Mutations in a minibinder against a Planctomycetota thioredoxin domain-containing protein

An arginine, long-armed and positively charged, stands out from one loop of the site studied here, near several phenylalanines and a cysteine. The target was a thioredoxin domain-containing protein from Planctomycetota, possibly a single domain of it, and the binder was a 75-residue miniprotein.

Target sequence: MIRFSDFLIKNRYLRFLILTPIAAFCLSSVFQPCLRRSAAGREYLLFANTIETVDVGFLENEITNSKSEVLIVDFWATFCSPCAEQAPVFSNIYKKYRSKGLSIIGVSFDFDKEKLQKFISKTEIKYPVYLGNEDVGFHYDIRSIPTTFIYDRDRKLVQNHVGLVGEDELSQIIEELLKDK

Starting binder: MSELAKKKIPVGFELKGGRLILVYENAETGRREELTLPLSLSEEEILRRVKERLSEDQFEFFAMVFRRAYRREKQ

All structures and outcomes below were computed rather than measured, and real binding may differ. Each mutant was made from, and compared with, the best binder so far, called the incumbent.

1. Lys7→Arg altered a binder loop residue that rested against target Val162. The mutation was predicted to improve binding and was carried forward. Arginine touched the same valine, so the contacts did not explain the gain.

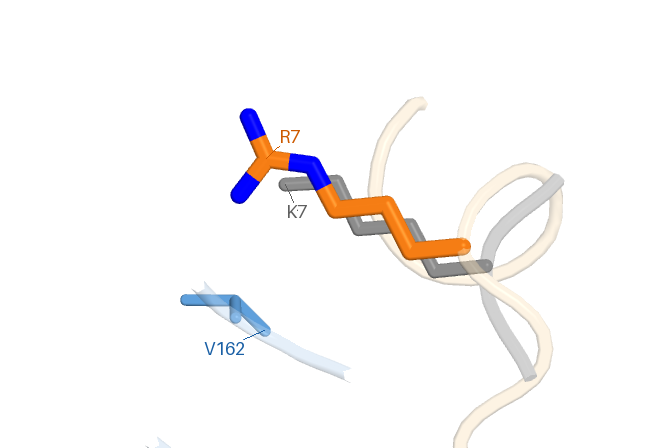
Lys7→Arg beside target Val162, with the old side chain in gray, the new one in orange and target residues in blue. These views use one predicted model apiece and draw its polar contacts as dashes; the description keeps to bonds found in a majority of the models.

2. Gly12→His and Phe61→Ser were made together. Gly12, in the binder's first strand, grazed target Arg143 and Ser144; Phe61, in its second helix, lay against target Phe79, Phe109, Ser144 and Ile145. The predicted verdict was strongly unfavorable, and the mutant could not be placed reliably on the target. Serine probably left a hydrophobic pocket unfilled, although histidine may also have crowded the strand.

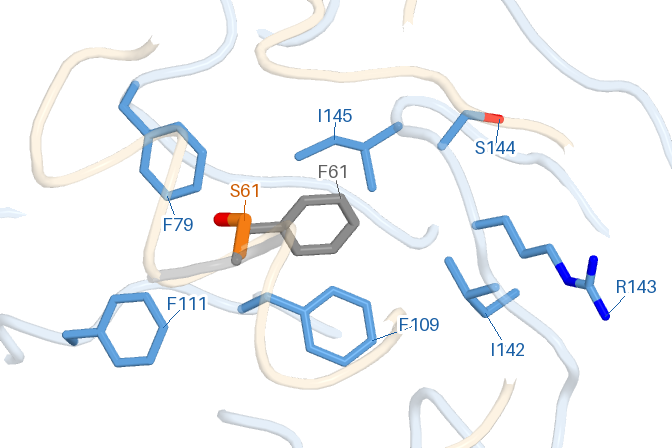
Phe61→Ser, laid onto the earlier design's pose, among target Phe79, Phe109, Ser144 and Ile145.

3. Phe13→Gln was paired with Ala69→Phe. Strand residue Phe13 lay along target Arg143 and hydrogen-bonded to it backbone to backbone, while helix residue Ala69 only brushed target Phe138 and Arg143. Predicted binding was reduced. Gln13 kept both interactions, and Phe69 reached target Phe138, Asp141 and Arg143. An aromatic ring can stack against arginine, so its loss at position 13 may have mattered, but neither mutation was isolated.

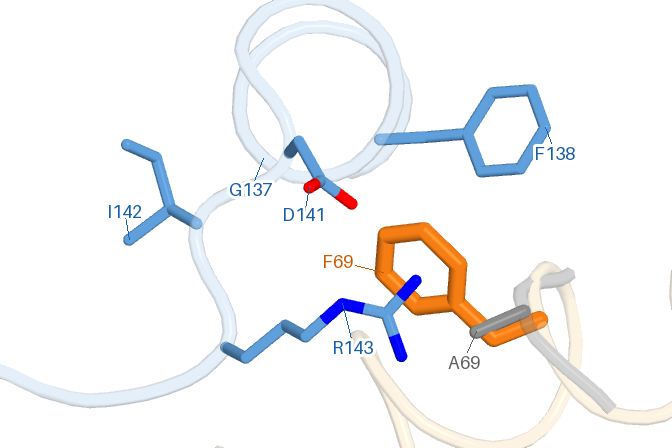
Ala69→Phe near target Phe138, Asp141 and Arg143.

4. Ala69→Arg changed the same lightly engaged alanine alone. It made little difference to predicted binding, and the incumbent stayed. Arg69 formed a salt bridge with target Asp141, hydrogen-bonded to the backbone of target Gly137 and Ile142, and touched Phe138. It also approached target Arg143, where repulsion may have offset these gains.

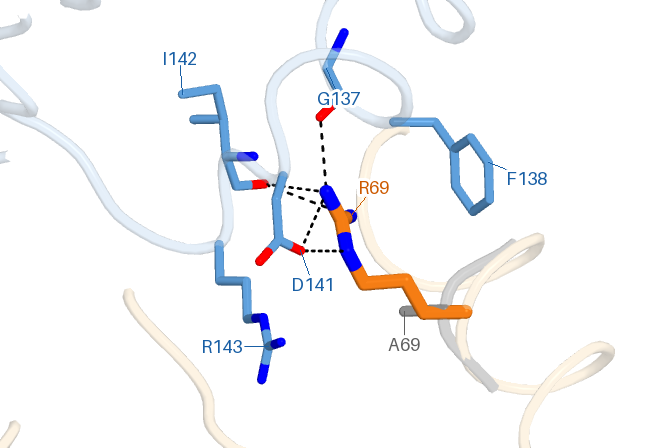
Ala69→Arg with target Gly137, Phe138, Asp141, Ile142 and Arg143.

5. Glu25→Lys reversed the charge of a residue in the binder's second strand that hydrogen-bonded to target Ser81. The mutant was predicted to lose affinity. Lysine found no lasting partner on the target; the missing bond or the new positive charge could have been responsible.

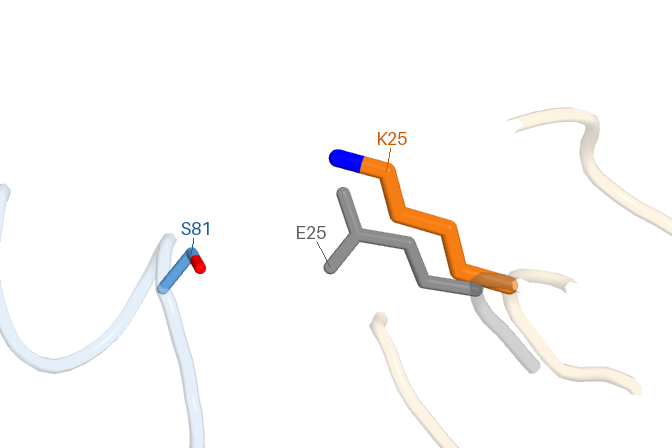
Glu25→Lys near target Ser81.

6. Phe13→Tyr added a hydroxyl to the ring lying along target Arg143. The modelled interaction benefited, and this mutant became the incumbent. Tyr13 kept the same contacts, while binder Ile9 gained contact with target Ile145, and binder Pro10 and Val11 with target Phe79. Closer seating of the strand seemed the likely benefit, even though binder Glu25 lost its bond to target Ser81.

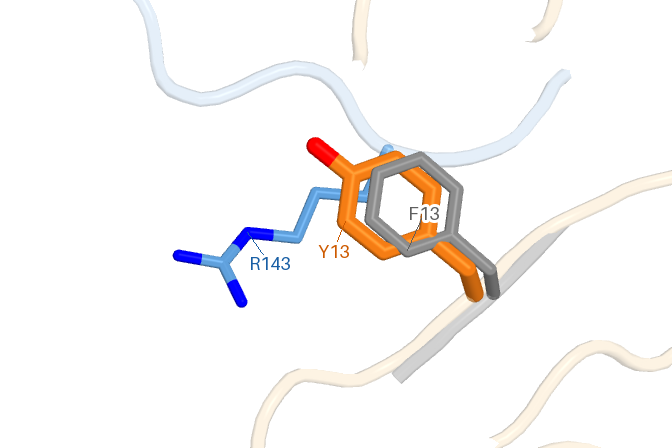
Phe13→Tyr beside target Arg143.

7. Leu4→Ala and Tyr13→Trp shortened a loop residue that skimmed target Ser144 and Val162 and enlarged the ring against target Arg143. Together they were a predicted setback. Ala4 lost steady contact, whereas Trp13 still engaged the arginine. Binder Arg7 left target Val162 and binder Ile9 left target Ile145, while binder Pro10 met target Val162 and Gly163. Either mutation may have shifted this segment into a poorer fit.

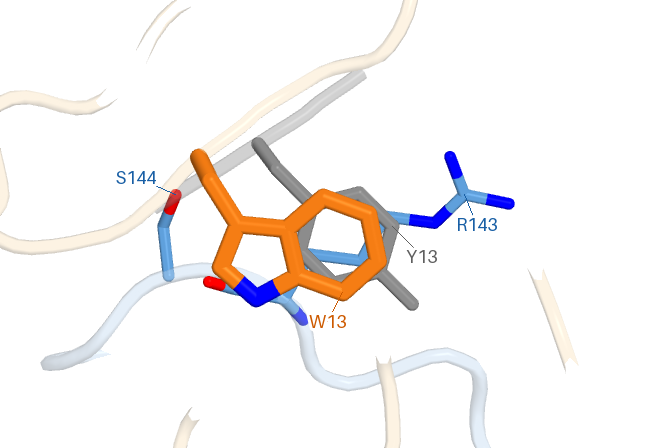
Tyr13→Trp with target Arg143 and Ser144.

8. Leu15→Met and Arg67→Phe replaced a strand residue resting on target Arg143 and a helix residue at the fringe of target Glu134. The computed verdict was unfavorable. Met15 only grazed the arginine, Phe67 made no stable contact, and binder Pro10 and Val11 lost target Phe79. Looser strand packing was a plausible cause, as was removing a positive charge near the glutamate.

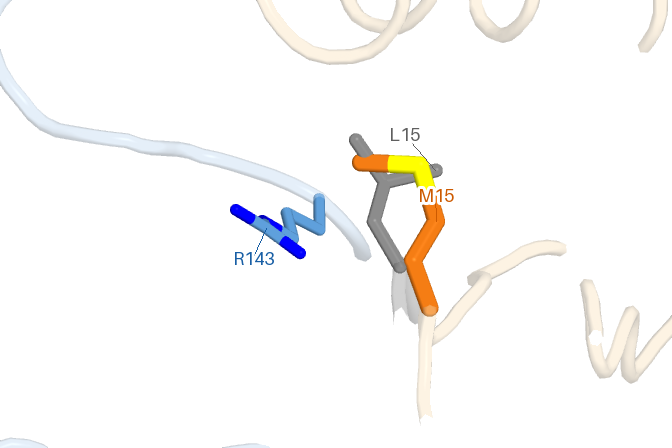
Leu15→Met beside target Arg143.

9. Ala69→Arg was tested again, now in the Tyr13 incumbent, where the alanine lightly touched target Phe138. Predicted binding was reduced. Arg69 again paired with target Asp141 close to Arg143, and it hydrogen-bonded to the backbone of target Phe138. However, the strand contacts with target Ile145 and Phe79 that had arrived with Tyr13 disappeared, which may explain why a previously neutral mutation carried a cost here.

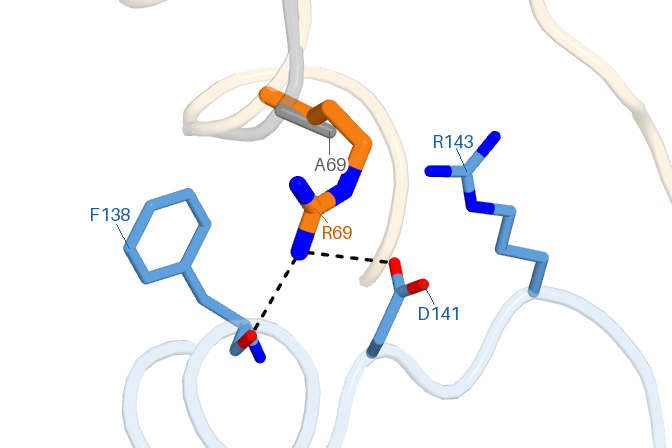
Ala69→Arg with target Phe138, Asp141 and Arg143.

10. Pro10→Asn and Leu15→Phe both changed the first strand, where Pro10 sat against target Phe79, Cys80 and Pro82, and Leu15 against target Arg143. The pair was predicted to help binding greatly, and both were carried forward. The new residues kept those partners. Binder Asn10 and Val11 also formed backbone hydrogen bonds with target Ile145, and binder Lys8 with target Leu164, although binder Arg7 lost one to target Val162. Proline has no backbone NH and restricts backbone shape, so replacing it may have let the strand pair more fully. Phe15 may also have covered the arginine better; their contributions were not separated.

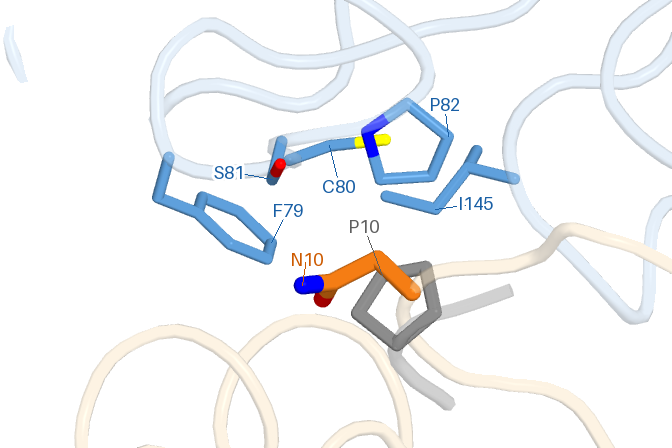
Pro10→Asn with target Phe79, Cys80, Pro82 and Ile145.

11. Phe61→Tyr added a hydroxyl to the ring nestled among target Phe79, Phe109, Arg143, Ser144 and Ile145. The mutant was expected to keep roughly the incumbent's affinity and was not adopted. Tyr61 hydrogen-bonded to the backbone of target Ile142 and Ser144 and retained Phe109 and Ile145, but no longer lay against Phe79 or Arg143. Polar bonds apparently made up for the lost packing.

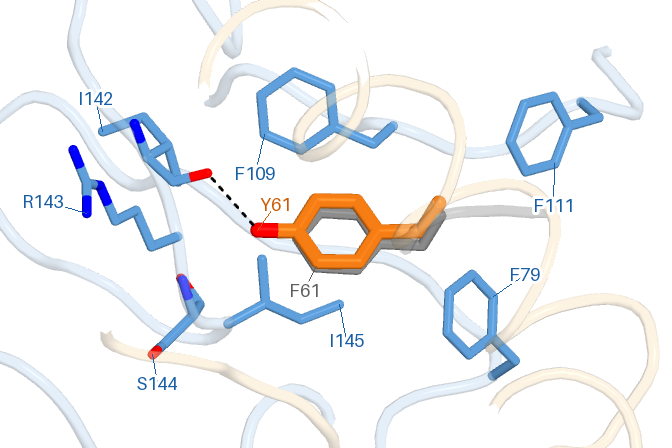
Phe61→Tyr among target Phe79, Phe109, Ile142, Ser144 and Ile145.

12. Gln58→Tyr and Val65→Asp altered the second helix, where Gln58 contacted target Phe79 and Val65 lay just within reach of target Gly137, Ile142 and Arg143. The modelled interaction suffered badly. Tyr58 hydrogen-bonded to the backbone of target Phe79, and Asp65 to that of target Phe138, but binder Asn10 lost target Phe79 and binder Asp57 lost its salt bridge with target Lys115. Partly burying a carboxylate may have been costly, or tyrosine may have crowded the strand.

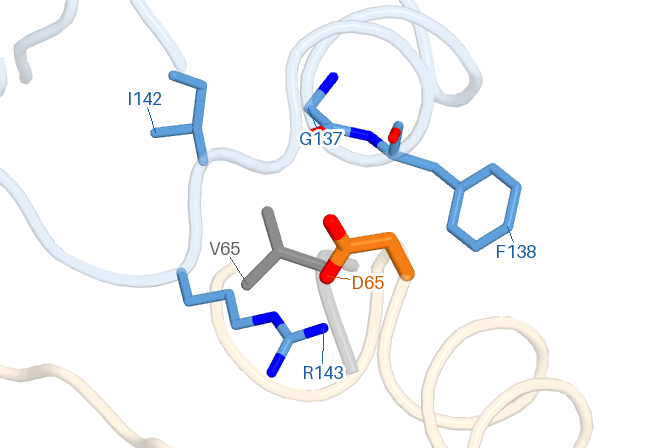
Val65→Asp near target Gly137, Phe138, Ile142 and Arg143.

13. Glu25→Gln removed the charge from a residue that by now only brushed target Ser81 and Pro82. The change was predicted to be neutral and was not kept. Glutamine made the same faint contacts, suggesting that this incumbent did not need a negative charge there.

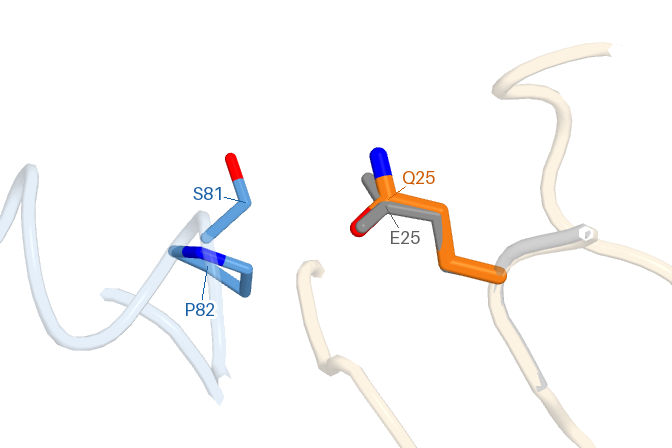
Glu25→Gln near target Ser81 and Pro82.

14. Arg7→Glu and Ala69→Leu reversed the charge beside target Val162 and enlarged the alanine bordering target Phe138. The predicted verdict was unfavorable. Glu7 still touched the valine, and Leu69 reached target Phe138 and Arg143, but binder Phe15 lost target Arg143 and binder Met64 lost target Phe111 and Asn133. Leucine may have disturbed the neighboring packing, although the charge reversal could equally have contributed.

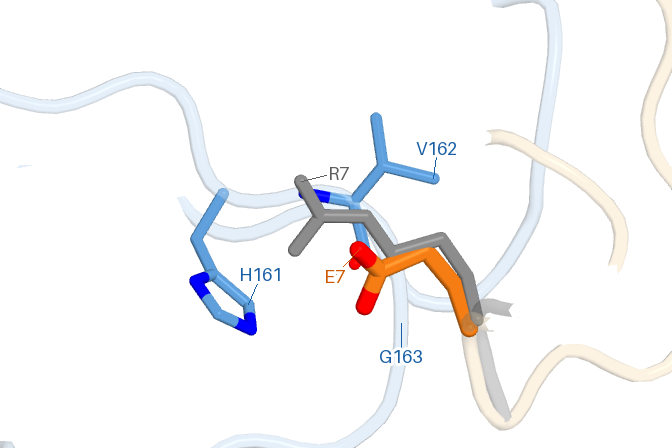
Arg7→Glu with target His161, Val162 and Gly163.

15. Gly12→Trp and Gln58→Met replaced the glycine close to target Arg143 and Ser144 and the glutamine against target Phe79. Predicted binding fell sharply. Trp12 added little contact despite its size, and Met58 touched target Phe79 and Cys80. Binder Val11 gained a hydrogen bond to target Ser144, but binder Arg7, Lys8 and Ile9 lost interactions with target Val162, Leu164 and Ser144, respectively. Bulk at position 12 may have displaced the strand, though methionine could not be excluded as the cause.

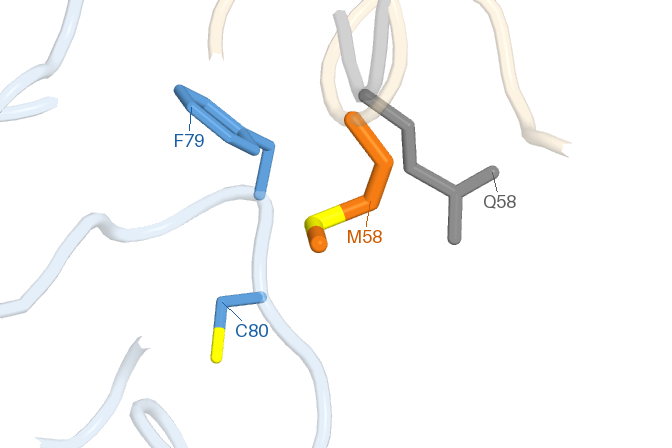
Gln58→Met beside target Phe79 and Cys80.

16. Asn10→Asp put a charge on the residue that touched target Phe79, Cys80 and Pro82 and paired with the backbone of target Ile145. Predicted binding hardly changed, and the incumbent stayed. Asp10 lost target Phe79, and binder Asp57 lost its salt bridge with target Lys115, but the backbone bond survived. That bond therefore appeared more important than the choice between amide and acid.

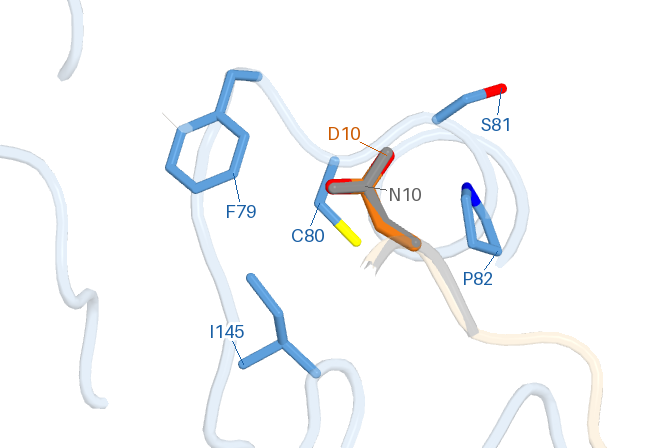
Asn10→Asp with target Phe79, Cys80, Pro82 and Ile145.

The best design was the mutant from paragraph 10, carrying Lys7→Arg, Pro10→Asn, Phe13→Tyr and Leu15→Phe. Its interface was modelled with confidence, and its predicted binding was far better than that of the starting binder.

Final binder: MSELAKRKINVGYEFKGGRLILVYENAETGRREELTLPLSLSEEEILRRVKERLSEDQFEFFAMVFRRAYRREKQ

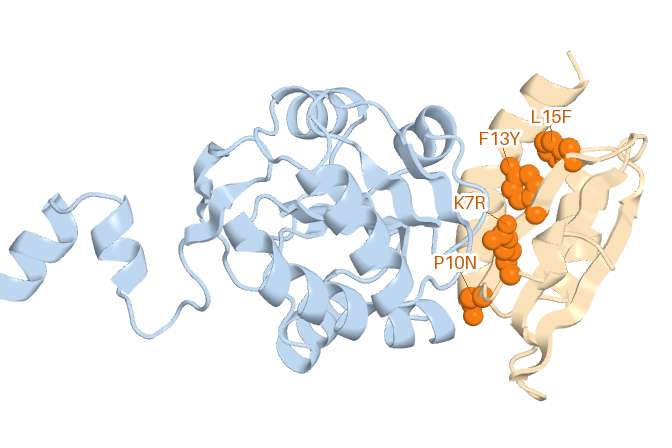
The final complex, with the target in pale blue, the binder in pale orange and the side chains that differ from the start as orange spheres.

Against this target, the predictions favored a binder strand that pairs backbone to backbone with target Arg143 and Ile145, preceded by a loop that meets target Val162 and Leu164. On the binder, they preferred arginine to lysine at position 7 and tyrosine to phenylalanine at 13. Asparagine or aspartate at 10, together with phenylalanine at 15, outperformed proline and leucine. On the helix, phenylalanine or tyrosine suited position 61, facing target Phe109 and Ile145. Binder Met64 covered target Phe109 and Phe111, and binder Asp57, Arg68 and Arg72 formed salt bridges with target Lys115, Asp135 and Asp141, respectively, although these four positions were never varied.

The predictions disfavored lysine at binder position 25, and no enlargement of binder Ala69 brought a gain, even with a new salt bridge. Bulk at 12, serine at 61, aspartate at 65 and replacements of Gln58 all accompanied large predicted losses, but only in double mutants, so each remained a suspect rather than an established cause.